# Side-chain changes in a minibinder against RsmD

The target was the Spirochaetota 16S rRNA (guanine(966)-N(2))-methyltransferase RsmD: MRITGGTLKNRQIICPKGIIRPAMDRMRESLFAILGDLHGLSFLDLFSGSGICGLEAYSRGAYPVVLVEKDTAKFPVLLKNASMAEKRINCKNLSVELYLKRTQEQFDIIYIDPPFPYRFHQDLLYSIGESSVLCDKGLVLMHRPKEKELPDRIGSLQRVDQRIYGRSIVDFYQKSV

The starting binder had 63 residues: QYSQEQLEEVKKMNDEEQAKVLLEVAEDAVAKMENGEDARPVLKFLSLVAASQDDQYYRRQNQ

In silico complex, binder last:
Amino acid sequence: MRITGGTLKNRQIICPKGIIRPAMDRMRESLFAILGDLHGLSFLDLFSGSGICGLEAYSRGAYPVVLVEKDTAKFPVLLKNASMAEKRINCKNLSVELYLKRTQEQFDIIYIDPPFPYRFHQDLLYSIGESSVLCDKGLVLMHRPKEKELPDRIGSLQRVDQRIYGRSIVDFYQKSV
Amino acid sequence: QYSQEQLEEVKKMNDEEQAKVLLEVAEDAVAKMENGEDARPVLKFLSLVAASQDDQYYRRQNQ
Repeated sequence: MRITGGTLKNRQIICPKGIIRPAMDRMRESLFAILGDLHGLSFLDLFSGSGICGLEAYSRGAYPVVLVEKDTAKFPVLLKNASMAEKRINCKNLSVELYLKRTQEQFDIIYIDPPFPYRFHQDLLYSIGESSVLCDKGLVLMHRPKEKELPDRIGSLQRVDQRIYGRSIVDFYQKSV
Repeated sequence: QYSQEQLEEVKKMNDEEQAKVLLEVAEDAVAKMENGEDARPVLKFLSLVAASQDDQYYRRQNQ
């Protein structure tokens, strides 16, 4: 996998074993083209894995950037990848649910890419919508397989866009008024 | 090998010093995994340092 735009463009990312997905580079490039210039915006990468999405956001101007990954075996790879950033990217080795419960930070963009076994997409989105972790005009991006359907409205969140990349879907949610 | 004494020393470091230690330990863990060596002790130490750093970070965030 590689960073597709910004100050770190073409930098290679160390992938956790068994993850080689060239099509994901094109999907990520498309998503960040939709998001545009991220200068002045804060970014939260949940279920960060290799950190590629948070690093892409950093490369395109986002700061601060926070990466959350609970898997102990993935975390050293995440730290190594994040070290390519000149400004320090904060990497958290704890569950997404615990991070969201404890944090006092607010973010303009929250990216969520749960692993296949994860089953609590709606509960997670509901929690984000009911908390201050998402800025009032912020976006939540939820990556899901097409089989994990999500409603247009989840508590205070309203789906405002959807992008389809084969069997992968990315839903865009914002807080409703 | 990483010890409890080393963990306590890292807990006393400032944020920049802790970040350097985390990266050094992460490099060791990645190298062990790539070489097929047993990385479990290194991974445990890394997780404990990260948990401690996380607790310190949230205390500062509370007003």

The site centred on a target helix bearing Phe75, Pro76, Leu79 and Lys80, which the binder's second and third helices covered. The third helix also reached target Lys92, Arg102 and Gln104. All structures and binding effects here were computed, and none was tested experimentally. Each round modified the parent, meaning the best design so far.

## The Arg102 patch and the helix across Pro76

In the first round, Y58W weakened the predicted interaction. Binder Tyr58, in the third helix, had rested against target Arg102. Tryptophan also reached target Tyr99 and Thr103, while binder Asn62 replaced Gln61 as the partner of target Gln104. Touching more residues evidently did not ensure a better fit.

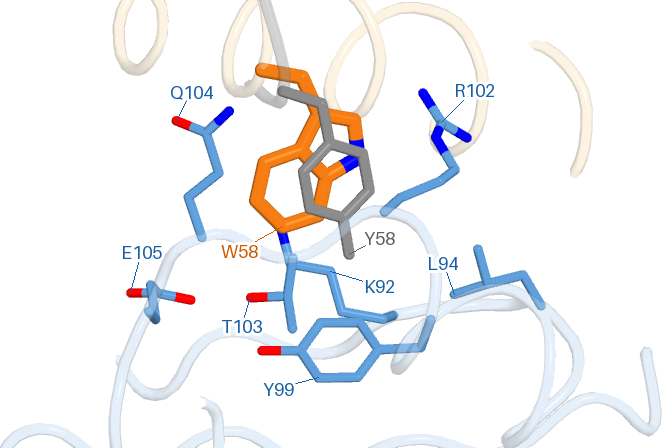
Y58W near target Tyr99, Arg102 and Thr103, with the old side chain gray, the new one orange and target residues blue. Only one of the repeated predictions is pictured each time, with dashes for its possible hydrogen bonds; only those that persist from model to model count as bonds in the text.

The V30W mutant was expected to bind far less avidly than the parent. Binder Val30, in the second helix, had nestled against target Pro76, Val77 and Lys80. The variant could not be placed reliably, probably because the indole ring was too large for that space.

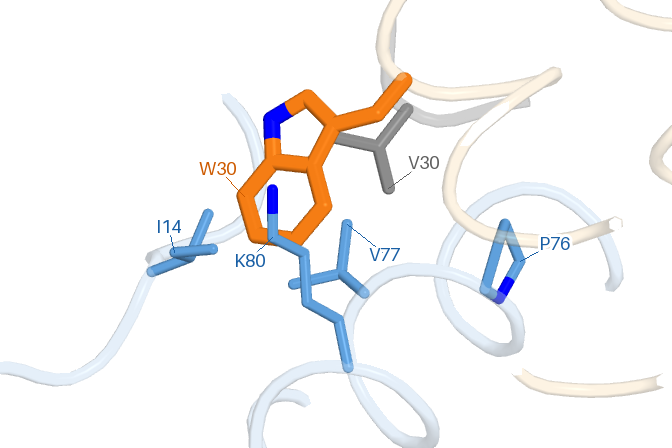
V30W, overlaid on the parent's pose, with target Pro76, Val77 and Lys80.

Following E24K, predicted binding was enhanced, and this variant became the parent. Neither side chain at this second-helix position touched the target steadily, so contacts did not explain the gain.

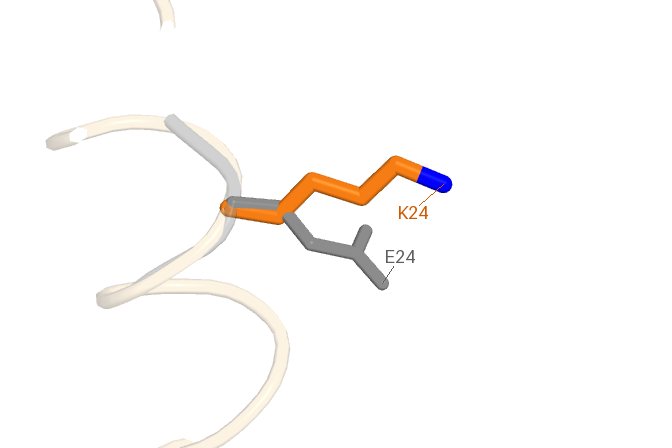
E24K, with no target residue close enough to be drawn.

With A26K, the modelled interaction suffered severely. Binder Ala26 had fitted against target Pro76 and Leu79, and lysine left no dependable binding mode. A long, charged chain presumably could not replace a methyl group on this nonpolar surface.

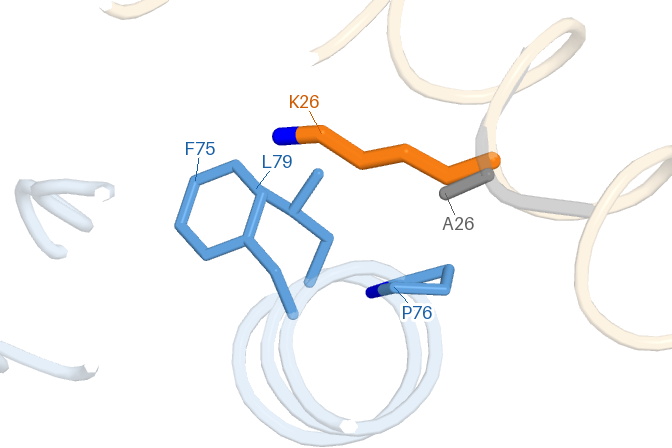
A26K, superimposed on the parent's pose, with target Phe75, Pro76 and Leu79.

The D55P mutant was predicted to bind less tightly than the parent. Binder Asp55 lost its salt bridge to target Arg102, and binder Tyr58 lost contact with the same arginine. Proline, which lacks a backbone hydrogen-bond donor, may also have disturbed the third helix.

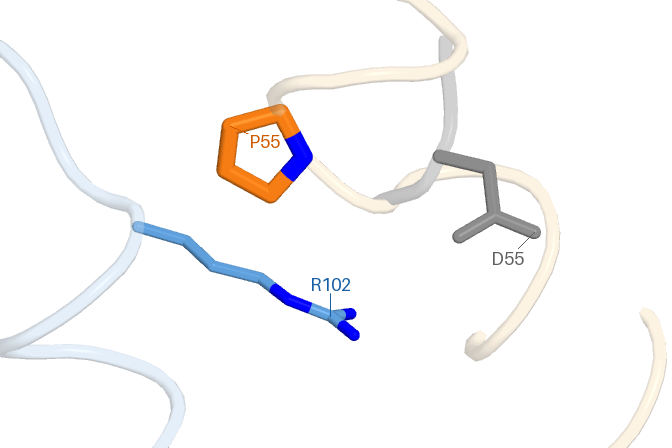
D55P near target Arg102, with the parent laid onto the new pose.

After L23R and A50S, computed binding fell sharply. Binder Leu23 had touched target Ser83, and binder Ala50 had met target Phe75. Both replacements added polarity to packing positions, and either could have caused the resulting uncertainty in the binder's placement.

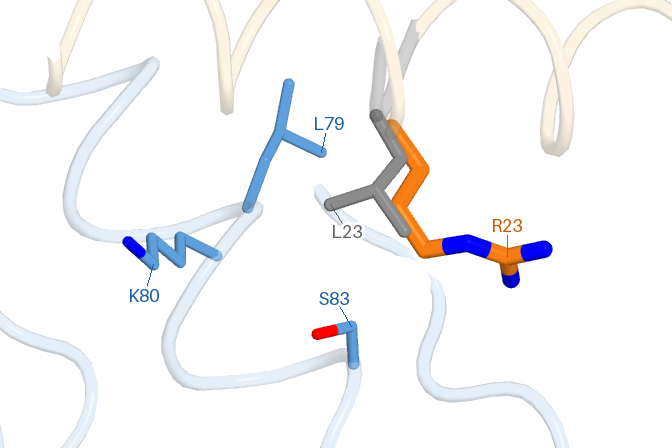
L23R with target Leu79, Lys80 and Ser83.

Pairing A26I with D55Q badly damaged the predicted interaction, and no convincing complex emerged. Isoleucine is nonpolar but may have crowded target Pro76 and Leu79, while glutamine removed the charge facing target Arg102. Their effects could not be separated.

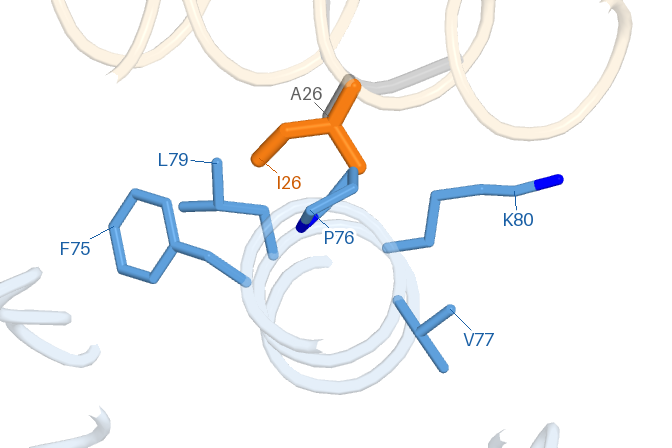
A26I, overlaid on the parent's pose, beside target Pro76 and Leu79.

The L22Y mutant was expected to bind much more weakly than the parent. Binder Leu22, in the second helix, had only grazed target Leu79, yet tyrosine left the binder's position unresolved. Even this lightly engaged spot apparently lacked room for a rigid ring.

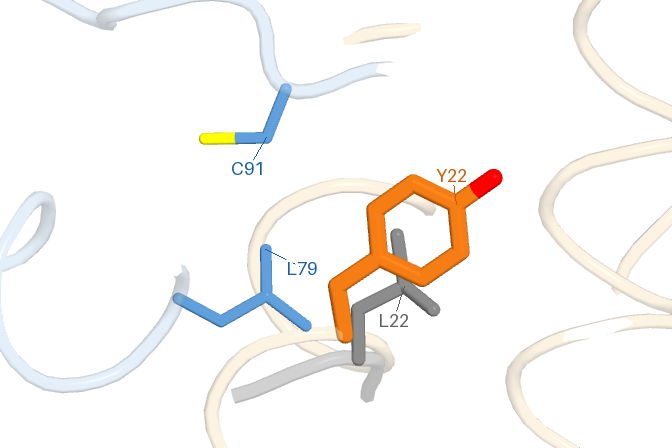
L22Y with target Leu79 and Cys91.

Following D55S, modelled binding was reduced. Short, neutral serine made no lasting target contact. Since this change avoided proline's backbone restrictions, it suggested that the salt bridge to target Arg102 mattered in itself.

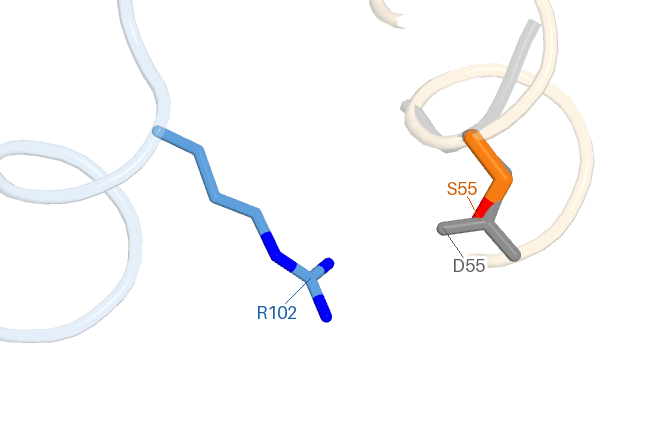
D55S beside target Arg102.

With L23Y and A26E together, the predicted interaction deteriorated greatly. The binder no longer had a credible placement over target Pro76, Leu79 and Ser83. Tyrosine's share was unknown, but the result fitted a size limit at binder position 26, where every enlargement had accompanied a large loss.

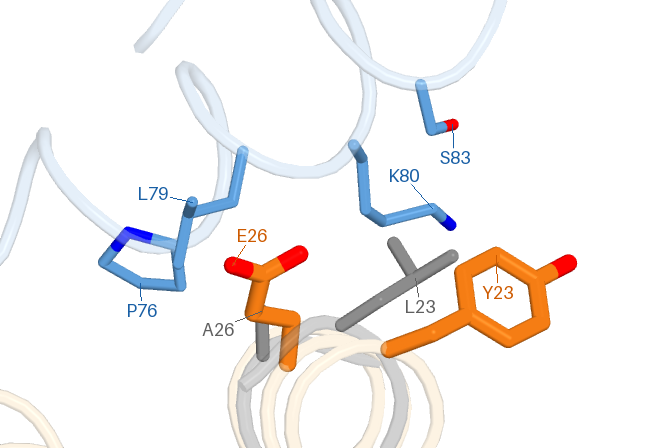
L23Y and A26E, laid onto the parent's pose, with target Pro76, Leu79 and Ser83.

The mutant carrying D55W and Y57G was expected to bind less avidly than the parent. The bridge to target Arg102 disappeared, as did binder Tyr57's faint contact with target Glu105. Glycine may have loosened the helix, although the missing charge offered an explanation common to all the replacements of binder Asp55.

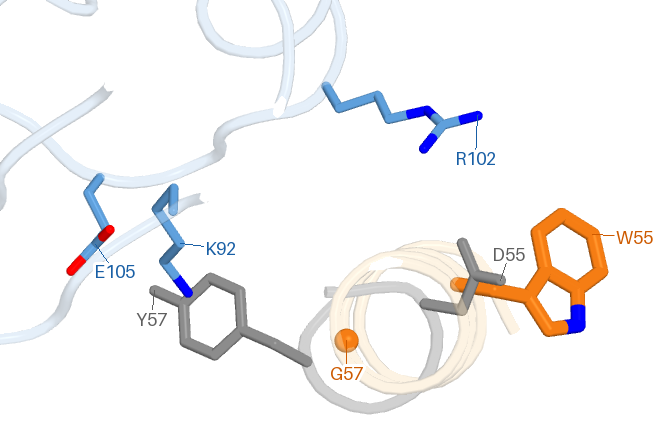
D55W and Y57G with target Lys92, Arg102 and Glu105.

## The Ala73 loop and the edges of the site

Following L43E and Y58F, predicted binding improved, and both joined E24K in a new parent. In the third helix, binder Glu43 kept leucine's contact with target Ala73 but left Pro76, which binder Met33 now touched. Binder Phe58, lacking the hydroxyl, reached target Leu94, Tyr99 and Thr103 as well as Arg102. Binder Ser47 and Tyr57 also gained contacts with target Thr72 and Lys92, respectively. Neither change could be credited alone.

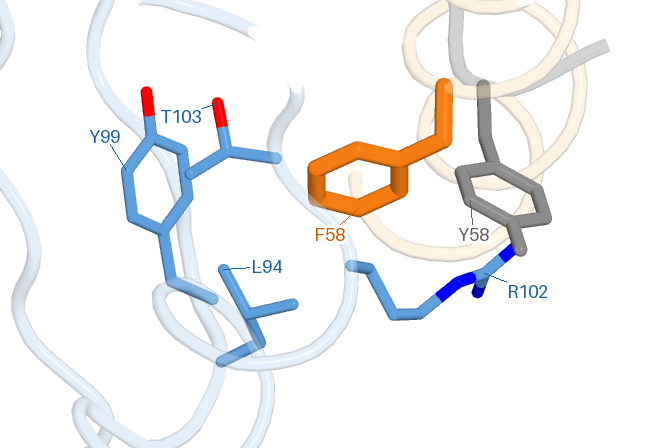
Y58F with target Leu94, Tyr99, Arg102 and Thr103.

With L23Y and E27D, the modelled interaction was essentially unaffected, so the parent was kept. Binder Tyr23 touched target Leu79 in addition to Ser83, and binder Asp27 formed a salt bridge with target Lys80, which glutamate had only brushed. Binder Asp15 and Glu16 engaged target Arg88. However, binder Leu46 and Ser47 lost their packing against target Phe75 and Thr72, perhaps cancelling those gains.

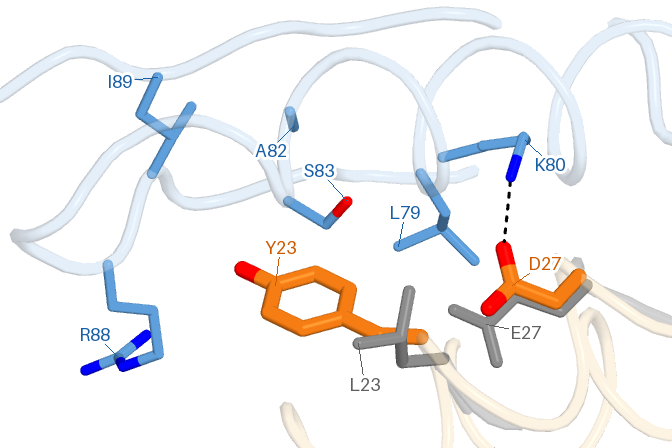
L23Y and E27D with target Leu79, Lys80, Ser83 and Arg88.

The mutant combining V30I and Q61E was predicted to bind less tightly than the parent. Binder Ile30 kept valine's partners. Binder Gln61 had hydrogen-bonded to target Thr103, Glu105 and the backbone of Gln104, whereas glutamate kept only the backbone bond and brought its negative charge near Glu105. Repulsion was a plausible cause, though isoleucine's bulk could have contributed.

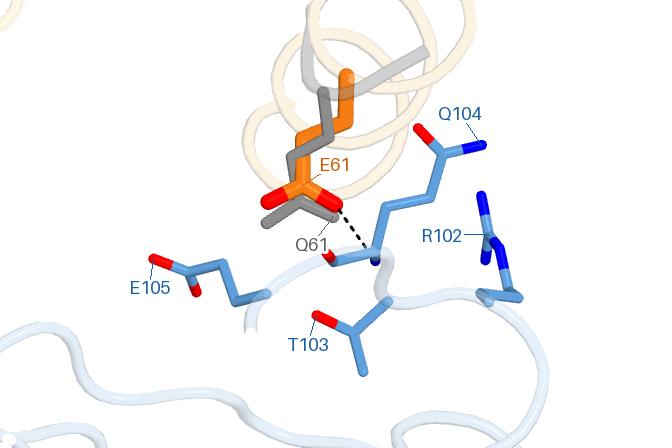
Q61E with target Thr103, Gln104 and Glu105.

After E43K and F58Y, computed binding was greatly reduced. Binder Lys43 touched target Pro76 instead of Ala73, and binder Tyr58 retained only target Arg102. Contacts with target Thr72 and Lys92 were also lost, including a salt bridge from binder Asp54. A positive charge may have suited this lysine- and arginine-rich site poorly, but the reversal was not tested alone.

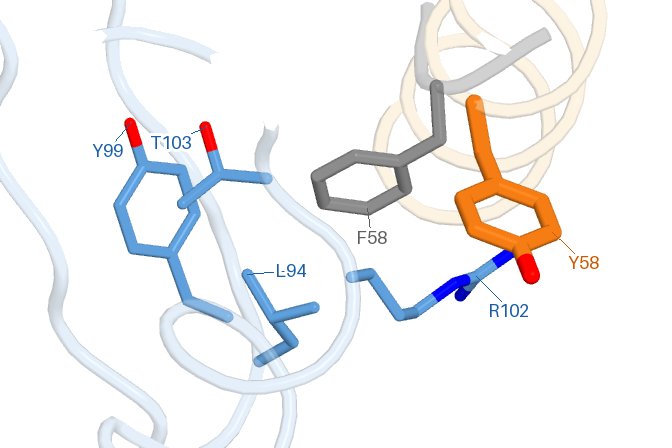
F58Y with target Leu94, Tyr99, Arg102 and Thr103.

## The surface around Phe75 and Leu79

With L22G and E27R, the modelled interaction suffered heavily, leaving no trustworthy arrangement of the two proteins. Binder Leu22 and Glu27 had only skimmed target Leu79 and Lys80, respectively. Glycine may have destabilised the second helix, arginine may have repelled target Lys80, or both.

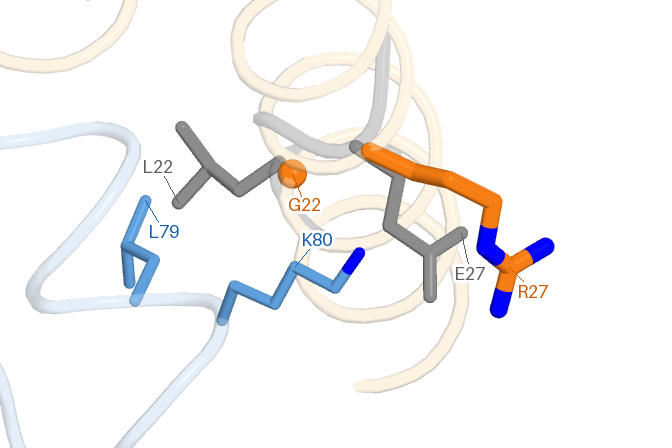
L22G and E27R, overlaid on the parent's pose, with target Leu79 and Lys80.

The mutant with L22M and F58Y was expected to bind more avidly than the parent, and both changes were carried forward. Binder Met22 lay against target Phe75 and Leu79, where leucine had scarcely reached the latter. Binder Tyr58 again touched only target Arg102, and binder Asp54 switched its salt bridge from target Lys92 to Arg102. Flexible methionine plausibly fitted where a tyrosine ring could not, although its effect was not isolated. This round also made E43K the likelier cause of the loss when it accompanied F58Y.

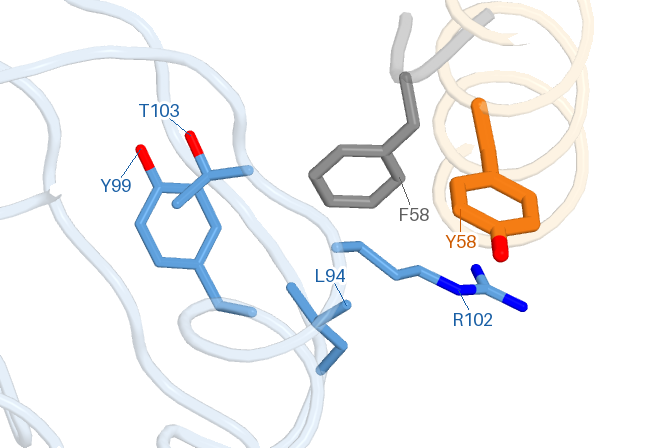
F58Y beside target Leu94, Tyr99, Arg102 and Thr103.

Following E43V and A50E, predicted binding dropped steeply. Binder Val43 met target Thr72 instead of Ala73. Binder Glu50 kept alanine's contact with target Phe75, reached Lys92 and hydrogen-bonded to the Asn93 backbone, but binder Met33 and Ser47 lost their packing, and binder Asp54 swung back to target Lys92. Crowding a charge against target Phe75, or losing the acid at binder position 43, may have outweighed the new contacts.

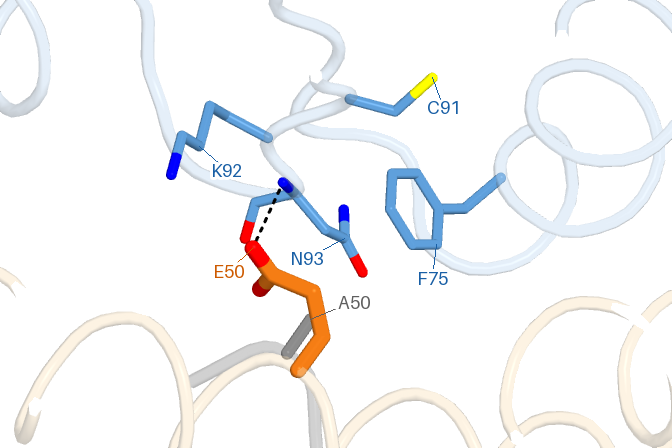
A50E with target Phe75, Lys92 and Asn93.

With L23H and Y58Q, the computed interaction was much weaker. Binder His23 kept leucine's contact with target Ser83 and added packing and a backbone hydrogen bond at target Leu79. Binder Gln58 still touched target Arg102, but binder Asp55 lost its bridge to that arginine. An aromatic ring may have helped position the arginine, though histidine's polarity could also have been costly.

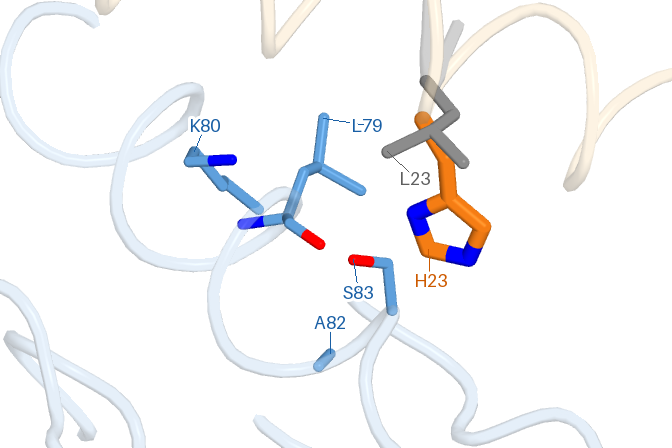
L23H with target Leu79, Lys80 and Ser83.

## The interface as a whole

The best design carried L22M, E24K and L43E, with position 58 back at tyrosine. It was predicted to bind far better than the start, through a confidently modelled interface.

Its sequence was: QYSQEQLEEVKKMNDEEQAKVMLKVAEDAVAKMENGEDARPVEKFLSLVAASQDDQYYRRQNQ

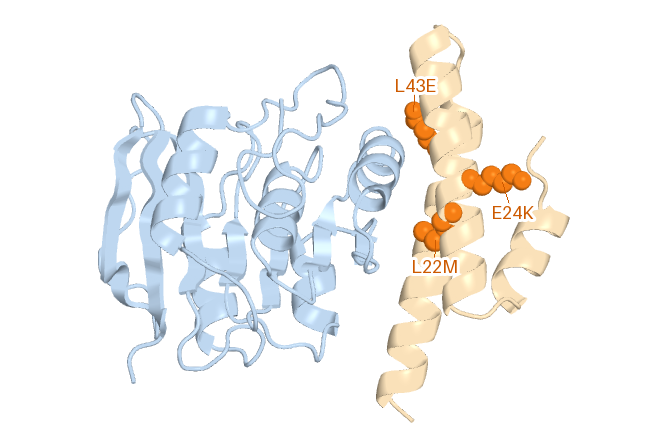
The final complex, with the target pale blue, the binder pale orange and the side chains from L22M, E24K and L43E as orange spheres.

The predictions favoured a close-fitting nonpolar face over target Phe75, Pro76 and Leu79, built from binder Met22, Ala26, Ala29, Val30, Met33, Leu46 and Ala50. They preferred small side chains at binder positions 26 and 50, valine at 30 and a flexible nonpolar chain at 22. Around this core, they favoured binder Asp54, Asp55 and a tyrosine or phenylalanine at 58 facing target Arg102, and, more tentatively, binder Glu43 beside target Ala73 and neutral binder Gln61 beside target Gln104. They argued against bulky rings at binder positions 22 and 30, tryptophan at 58, any enlargement of Ala26 and removal of the charge on Asp55.